A nanobody against an Aeromonas adhesion domain, mutation by mutation

An aspartate in a loop of the target is the most distinctive residue of this site, with side chains from the nanobody's binding loops and framework gathered around it. The target is an adhesion domain protein from Aeromonas, and the sequence shown may be just one domain of it. Every structure and outcome here is a model's prediction, with nothing measured in a laboratory.

Target sequence: MKKNILALTALMVLSATAHAELKDSENTLHINGKVVLDGCAFEDGTIEGKVLNLELGEVSLASVKKAPTDIFATIGGDSSTALVCPPGIASVKMAFTPAADSYKGDVLLNIKESAEGGAAGVGFKVKAALGADLTGVDWIDFSNPEIKQVSVSENGKVDMIFGANYALSDELSNSKPGDVEANLPFVLSYM

Starting nanobody sequence: QVQLVESGGGLVQPGGSLRLSCAASGFTFSELYMNWYRQVPGQGLEWVTSIRTDGYPNYADSVKGRFTVSRDNPKSTVSLQMNSLKPEDTGVYYCMARPVTGVGLPHWGQGTQVTVSS

Structure prediction before any mutation:
């Protein structure tokens, strides 16, 4: 009886350790984010994802082989490229963000070059202005594009104008006529 | 054929005023982005002001508050009211028209002389 009581006590101690509580798993979901004000919008109400279409039309390859000295086509000078900024925005910056393989110096490369009917060795040069005209503005160097900045007027409007011309993207004896198309991403930032 | 003709230049004392006008012909004027530039002897062209097709103006900092640009689309004219004139405003003032979208070289007027001197 005394020996069995001790054995039962030992078994109860082992049973107590066998019934030791399973630990609760205490965990945390961390939730964070940011709520921001809208920036400026285009006059048509677009806030982001705006596509501006600058059509140059047809040109002879012989004309492209001459280095461009002037703008060939423009977009802007009306509401199509204008921003409306809410009160409290003091300035707008415009930064070009071309893909690393989409340019060679100051020439945007033709995305149609490998396509049927695409031109070879031809791309575009581009100029841009905020709140001013393009005369005297340098061609964008896509390897180190200048950030454009302007103060927002009391009326909350900021105008943009873009100009472009064709340019050779390669040493010229291998250029071919055809379709020429490029994309130039840009980011608008507000302060 | 297209043509821009400036008028209203002249000699004025410092602090005086002038009103320049630019008459456009041979355009669809309501589709033009209109500009004023000036040429100071021995310097490059300087942008002075622009006016959108809807009449919204932009000004260079050097003239803001003193100059007012306006347009009259039915009359195909752009005007530049120049107040509080300074000797550094002296130059040949050119009107320039630029299409708002598409292919088109800018068109320049012949210019009008503005001289601000005592």
């Amino acid at each position: 009886m005394k020996k069995n009581i001790l054995a039962l006590t030992a078994l109860m101690v082992l049973s107590a350790t066998a019934h030791a509580e399973l630990k609760d798993s205490e965990n945390t979901l961390h939730i964070n984010g940011k709520v921001v004000l809208d920036g400026c919008a285009f006059e048509d109400g677009t806030i982001e994802g705006k596509v501006l279409n600058l059509e140059l039309g047809e040109v002879s390859l012989a004309s492209v082989k001459k280095a461009p000295t002037d703008i060939f086509a423009t977009i802007g000078g009306d509401s199509s490229t204008a921003l409306v900024c809410p009160p409290g925005i003091a300035s707008v910056k415009m930064a070009f963000t071309p893909a690393a393989d989409s340019y060679k110096g100051d020439v945007l490369l033709n995305i149609k070059e490998s396509a049927e009917g695409g031109a070879a060795g031809v791309g575009f040069k581009v100029k841009a202005a905020l709140g001013a005209d393009l005369t005297g503005v340098d061609w964008i160097d896509f390897s180190n594009p200048e950030i454009k900045q302007v103060s927002v007027s009391e009326n909350g409007k900021v105008d943009m104008i873009f100009g472009a011309n064709y340019a050779l993207s390669d040493e010229l004896s291998n250029s071919k006529p055809g379709d020429v198309e490029a994309n130039l991403p840009f980011v608008l930032s507000y302060m | 054929q297209v043509q821009l003709v400036e008028s209203g230049g002249g000699l004025v004392q410092p602090g005086g005023s002038l009103r320049l006008s630019c008459a456009a012909s041979g355009f669809t004027f309501s589709e033009l982005y209109m500009n004023w530039y000036r040429q100071v002897p021995g310097q490059g062209l300087e942008w002075v002001t622009s006016i959108r097709t809807d009449g919204y103006p932009n000004y260079a900092d050097s003239v803001k508050g003193r100059f007012t640009v306006s347009r009259d689309n039915p009359k195909s004219t752009v005007s530049l009211q120049m107040n509080s004139l300074k000797p550094e405003d002296t130059g040949v003032y050119y009107c320039m028209a630029r299409p708002v979208t598409g292919v088109g070289l800018p068109h320049w007027g012949q210019g009008t002389q503005v001289t601000v001197s005592s």

Residues are numbered sequentially along each chain, with no antibody numbering scheme. The central aspartate is the target's Asp133, touched by the binder's Tyr33, Asn35, Tyr37 and Arg98. Of the binder's loops, CDR2 faces the target's Glu43, Lys157 and Asp159, while CDR3 runs along the stretch from Phe72 to Gly76. Each variant is built on and compared with the template, the best design so far. Mutations always refer to the binder.

With Arg98→Lys, predicted affinity for the target decreases relative to the template. In CDR3, Arg98 forms a salt bridge with the target's Asp133, hydrogen bonds to Thr135 and rests against Thr74. The variant cannot be placed on the target with confidence, so its contacts are unknown. Lysine keeps the positive charge, but its single amino group probably cannot serve several partners the way arginine's broad, flat tip does.

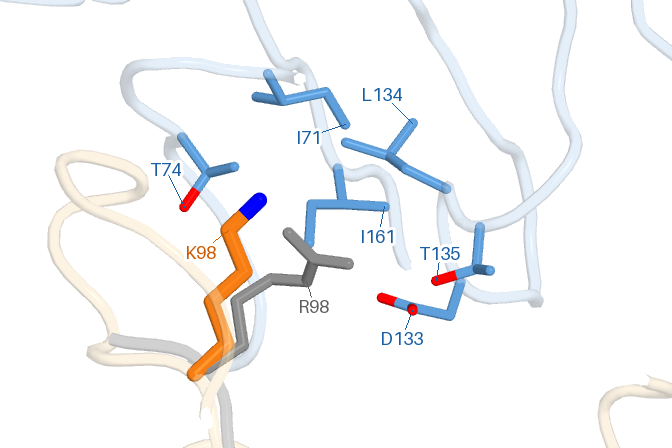
Arg98→Lys overlaid on the template's pose near the target's Thr74, Asp133 and Thr135, with the old side chain gray, the new one orange and target residues blue. Each close-up shows one of several predicted models, with close polar atoms joined by dashes; the text follows the consensus of the predictions, so the two can differ.

Modelled binding strength for the Arg98→Leu variant is lower than for the template. Leucine can form neither the salt bridge to the target's Asp133 nor the hydrogen bond to Thr135, and no reliable pose emerges. Together with the lysine result, this suggests that the position needs arginine's combination of charge, reach and hydrogen bond donors.

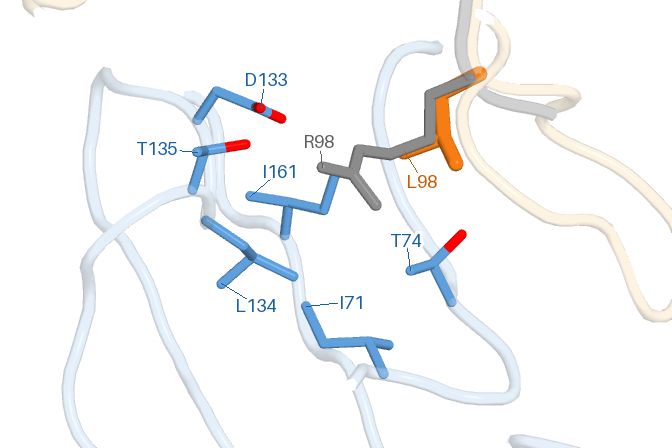
Arg98→Leu overlaid on the template's pose, with the target's Thr74, Asp133 and Thr135.

Asp54→Val is predicted to weaken binding. Asp54, in CDR2, lies close to the target's Glu43, and removing one of two neighboring negative charges would ordinarily seem helpful. Yet the variant's placement is uncertain, and the contacts do not explain the loss. Aspartate often supports tight turns that branched valine fits poorly, so loop shape is one possible cause.

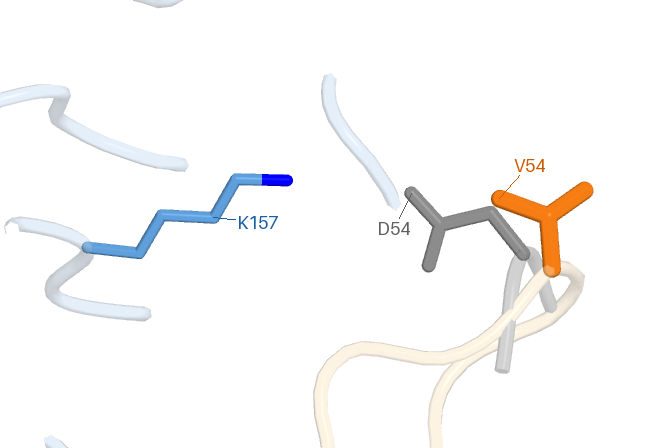
Asp54→Val overlaid on the template's pose, with the target's Lys157.

For the Arg52→Lys variant, the computed result is a loss of binding relative to the template. Arg52, in CDR2, makes salt bridges to the target's Glu43 and Asp159 and lies against Gly77, Asp78 and Ser79, although the like-charged Lys157 is close by. With lysine, the model settles on no dependable arrangement. Arginine's wider tip is probably better at spanning the acidic groups while lying against the loop.

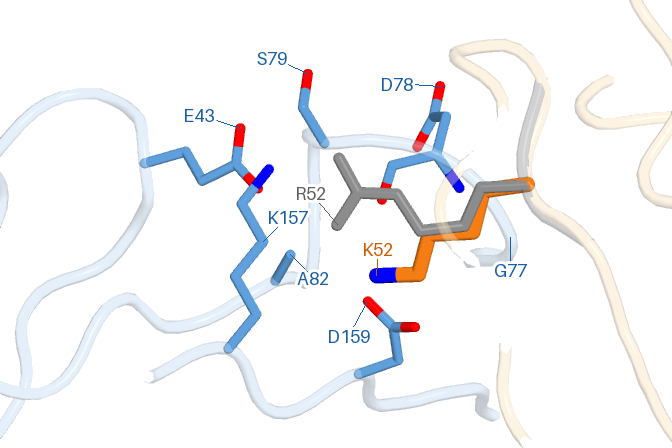
Arg52→Lys overlaid on the template's pose, among the target's Glu43, Gly77, Asp78, Ser79, Lys157 and Asp159.

The Thr101→Ile variant brings no gain and no loss in predicted binding. Thr101, in CDR3, only grazes the target's Thr74 and Ile75. Isoleucine packs against Ile75, while the binder's Val103 loses its contact with Ala73. A little extra hydrophobic contact here seems insufficient to matter, and the starting design remains the template.

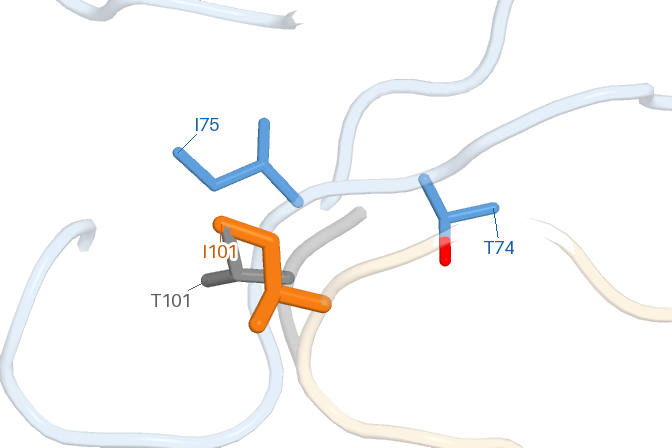
Thr101→Ile beside the target's Thr74 and Ile75.

Following Tyr33→Ser, computed affinity falls below the template's. The ring of Tyr33, in CDR1, lies against the target's Gly77, Asp133 and Ile161, linking separate parts of the target chain. The serine variant has no trustworthy pose. Serine keeps a hydroxyl group but is far shorter, so it probably leaves that surface uncovered.

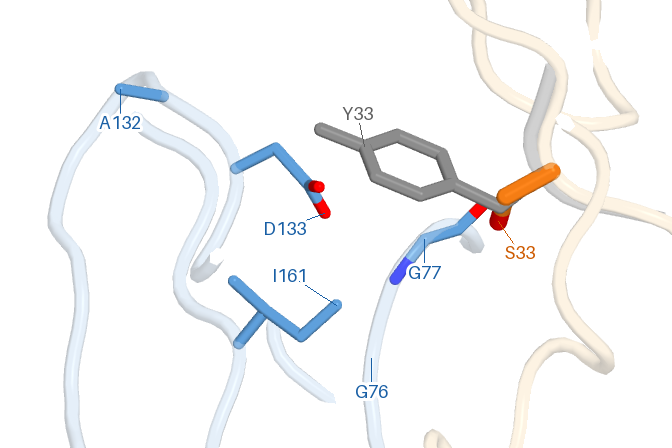
Tyr33→Ser overlaid on the template's pose, with the target's Gly77, Asp133 and Ile161.

Predicted binding for the Gly102→Met variant is weaker than for the template. Gly102, in CDR3, makes a backbone-to-backbone hydrogen bond with Thr74, on a strand of the target. Methionine has the same backbone groups, yet the model cannot position this variant reliably. A long side chain may crowd the strand, or the loop may need a bend that glycine adopts most easily.

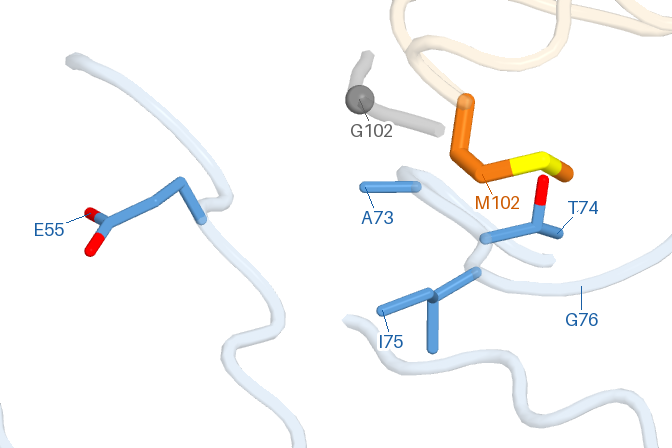
Gly102→Met overlaid on the template's pose, alongside the target's Ala73, Thr74 and Ile75.

The expected effect of Tyr56→Leu is to weaken binding. Tyr56, in CDR2, hydrogen bonds to the target's Ser153 and packs against Asn155 and Lys157. The variant's pose is too uncertain for its contacts to be read. Leucine has neither the hydroxyl nor the flat ring, and is probably a poorer match for this polar patch.

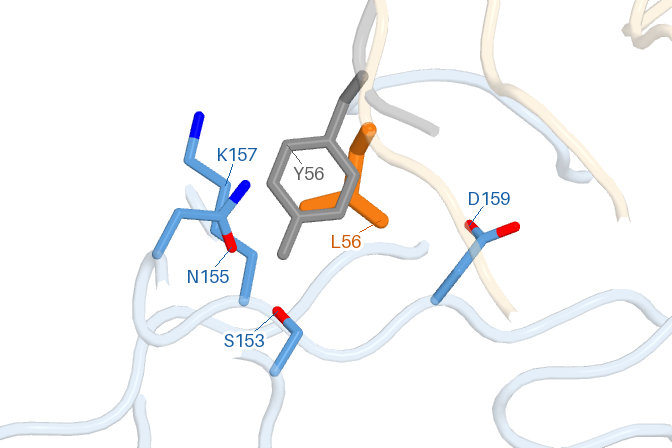
Tyr56→Leu near the target's Ser153, Asn155 and Lys157.

For Ser50→Phe, the modelled result is a large gain in binding over the template. Ser50, at the start of CDR2, hardly reaches the target's Asp133, whereas phenylalanine packs against Ala132, Asp133, Asp159 and Ile161. Its neighbors benefit too: the binder's Tyr33 gains a hydrogen bond to Asp133 and contact with Gly76, and Trp47 now touches Asp133. In exchange, Arg98 loses contact with Thr74, and Val103 with Ala73. The ring appears to fill a gap, covering the nonpolar Ala132 and Ile161 and tightening the fit around the central aspartate. This variant becomes the template.

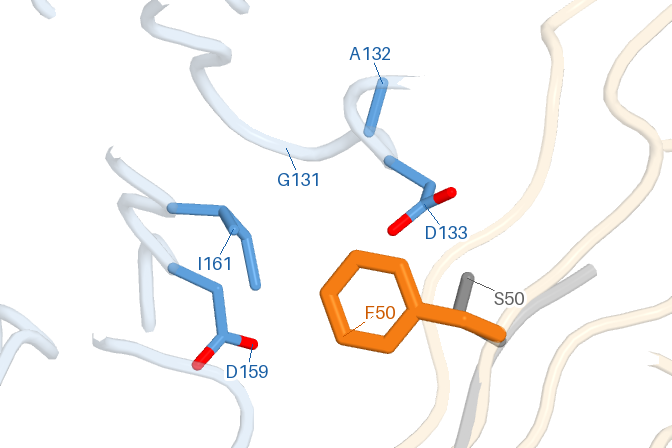
Ser50→Phe among the target's Ala132, Asp133, Asp159 and Ile161.

The Phe50→Gly variant is dropped, with far weaker predicted binding. Glycine removes the ring that sits against the target's Ala132, Asp133, Asp159 and Ile161, and no convincing pose remains. The result supports the idea that this space needs filling, since both glycine and serine fare much worse than phenylalanine.

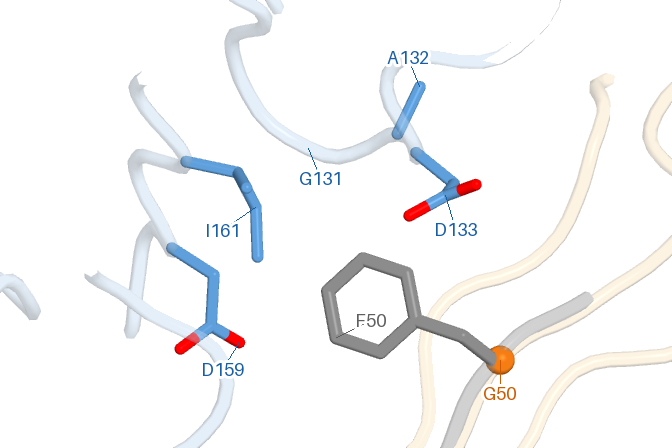
Phe50→Gly overlaid on the template's pose, with the target's Ala132, Asp133, Asp159 and Ile161.

With Arg52→Leu, predicted affinity decreases sharply. Leucine cannot replace the salt bridges to the target's Glu43 and Asp159, and the variant's position on the target is unresolved. An uncharged, hydrophobic side chain is probably ill suited to such acidic surroundings. Since lysine also lost ground, arginine's shape seems to matter along with its charge.

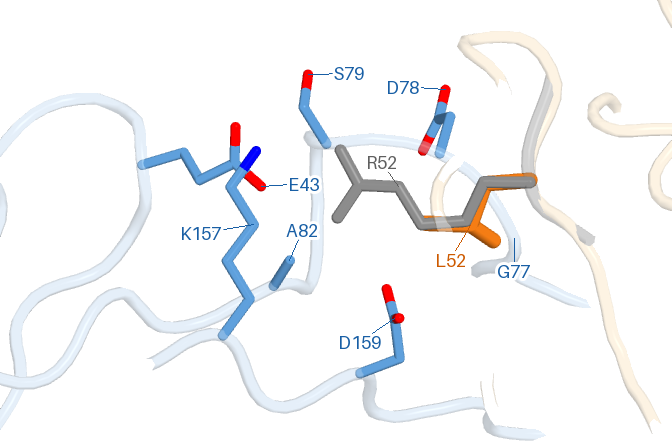
Arg52→Leu overlaid on the template's pose, near the target's Glu43, Asp78 and Asp159.

Computed binding strength for the Leu105→Asp variant is far below the template's. Leu105, in CDR3, merely brushes the target's Ile71, and the variant has no well-defined pose. So small a contact does not account for so large a loss. The new negative charge may be repelled by the target's nearby Asp70, or leucine may help hold CDR3 in shape. A residue with little direct contact is not necessarily free to change.

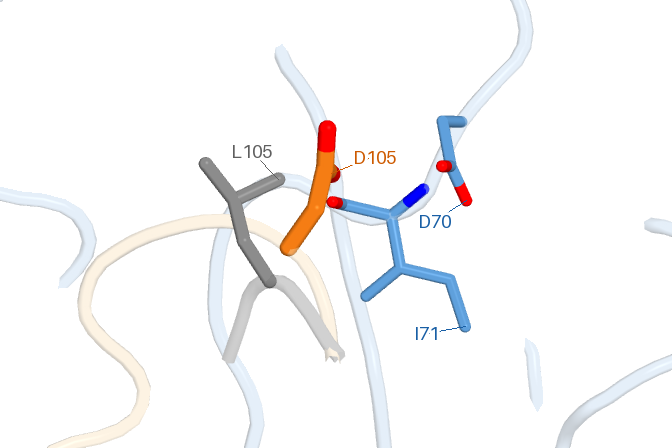
Leu105→Asp overlaid on the template's pose, beside the target's Asp70 and Ile71.

Thr101→Gln is predicted to strengthen binding. In this template, threonine makes only a glancing contact with the target's Thr74. Glutamine packs against Ile75 and also reaches out to hydrogen bond with the backbone of the target's Asn53. Isoleucine touched Ile75 without benefit, though on an earlier template, so the longer reach and polar tip are the likely advantage. Gln101 joins Phe50 in the template.

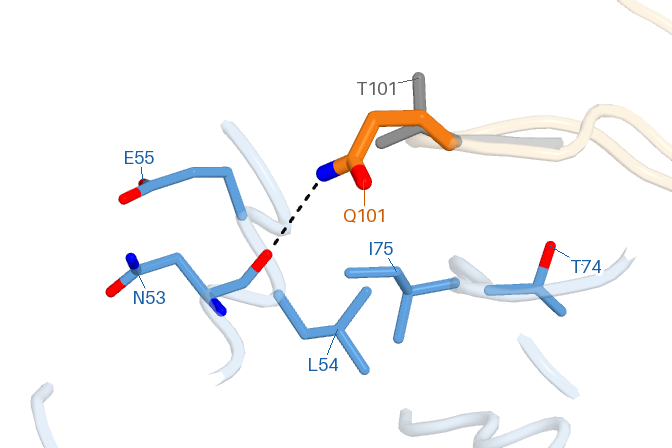
Thr101→Gln with the target's Asn53, Thr74 and Ile75.

For the Phe50→Trp variant, the prediction is a large loss of binding relative to the template. Tryptophan still touches the target's Ala132, Asp159 and Ile161, but it picks up Gly77 and gives up Asp133. The binder's Tyr33 also stops packing against Asp133, and Asn58 against Asp159. The larger ring system seems to overfill the space and disturb its neighbors. Of the residues tried here, phenylalanine is apparently the best fit in size.

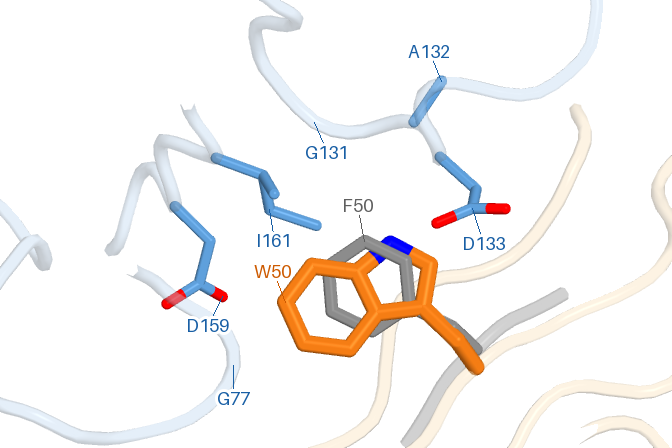
Phe50→Trp among the target's Gly77, Ala132, Asp133, Asp159 and Ile161.

The Tyr33→Leu variant is set aside, as it is expected to bind less well. Tyrosine now packs against the target's Gly76, Gly77, Asp133 and Ile161 and hydrogen bonds to Asp133, whereas leucine keeps only the contact with Gly77. The binder's Arg98 regains Thr74 but no longer packs against Asp133, and Arg52 loses Ser79. With serine offering only a hydroxyl and leucine only bulk, the position seems to favor a broad ring with a polar tip.

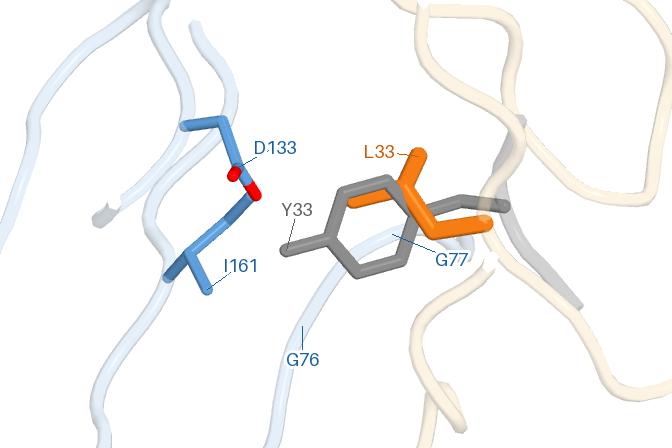
Tyr33→Leu with the target's Gly76, Gly77, Asp133 and Ile161.

Following Thr53→Ser, modelled affinity increases over the template. The binder's Thr53, in CDR2, makes a backbone-to-backbone hydrogen bond with the target's Gly77 and touches Asp78. Serine keeps the hydrogen bond and loses the Asp78 contact, so the contacts alone do not explain the gain. Removing threonine's methyl group may let the two loops sit together more comfortably. Ser53 is carried forward with Phe50 and Gln101.

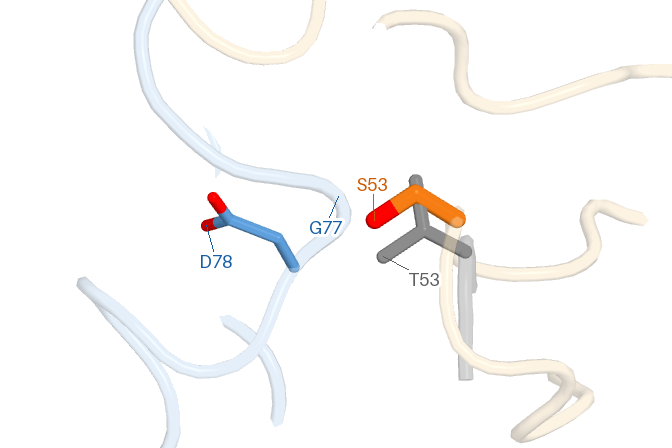
Thr53→Ser beside the target's Gly77 and Asp78.

Predicted binding strength for the Gln101→Tyr variant is about level with the template. Like glutamine, tyrosine hydrogen bonds to the backbone of the target's Asn53 and packs against Ile75. It adds a hydrogen bond to the Glu55 backbone and packing against Asn53 and Leu54, yet these bring no clear benefit. Reaching that backbone with a polar group may be what counts, and both side chains manage it. The template keeps Gln101.

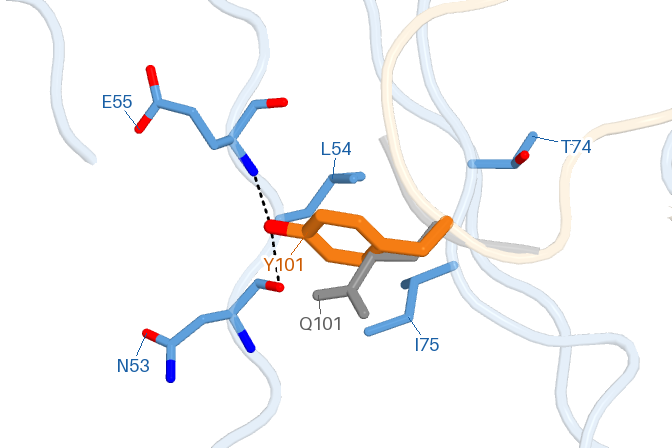
Gln101→Tyr with the target's Asn53, Leu54, Glu55 and Ile75.

Met96→Arg weakens binding in the prediction. Met96, at the base of CDR3, lightly touches the target's Asp133 and Thr135. Arginine gains a hydrogen bond to Thr135 but forms no salt bridge with Asp133, and that new contact does not explain the loss. Since the binder's Arg98 already pairs with the aspartate, another positive charge may be costly to bury here. Met96 stays.

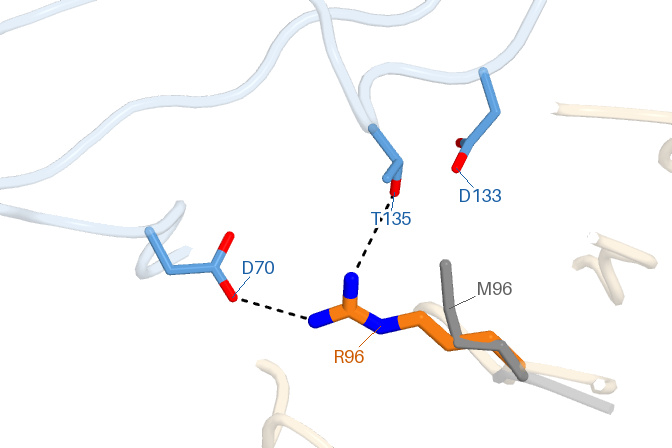
Met96→Arg near the target's Asp70, Asp133 and Thr135.

The best design overall carries Ser50→Phe/Thr53→Ser/Thr101→Gln. It is predicted to bind far better than the starting nanobody, and its interface is modelled with confidence.

Final nanobody sequence: QVQLVESGGGLVQPGGSLRLSCAASGFTFSELYMNWYRQVPGQGLEWVTFIRSDGYPNYADSVKGRFTVSRDNPKSTVSLQMNSLKPEDTGVYYCMARPVQGVGLPHWGQGTQVTVSS

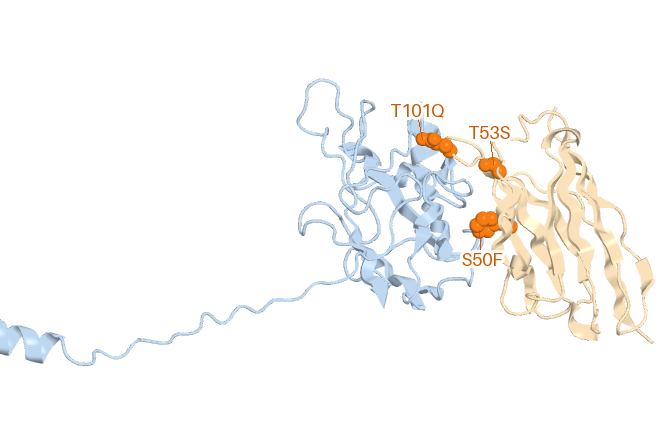
The whole final complex, with the target pale blue, the binder pale orange and the side chains that differ from the start shown as orange spheres.

The predictions favor a binder that closely surrounds the target's Asp133. Arg98 supplies the salt bridge and Tyr33 a ring and a hydrogen bond, with support from Asn35, Tyr37 and Trp47, which were never varied. Beside them, position 50 is best served by phenylalanine, lying against the target's Ala132, Asp159 and Ile161. The rest of CDR2 favors arginine at 52 for the target's Glu43 and Asp159, a small serine at 53 next to Gly77, and tyrosine at 56 for Ser153 and Lys157. CDR3 holds the target's Phe72, Thr74 and Gly76 through backbone hydrogen bonds, and does best with glycine at 102 and a long side chain with a polar tip, glutamine or tyrosine, at 101.

The predictions argue against replacing Arg52 or Arg98, even with lysine, against giving up the tyrosines at 33 and 56, and against leaving position 50 empty or enlarging it to tryptophan. They also disfavor valine at 54, arginine at 96, methionine at 102 and aspartate at 105. Across this site, the favored side chains are those that match the available space and polar partners, and adding contacts does not by itself improve the predicted binding.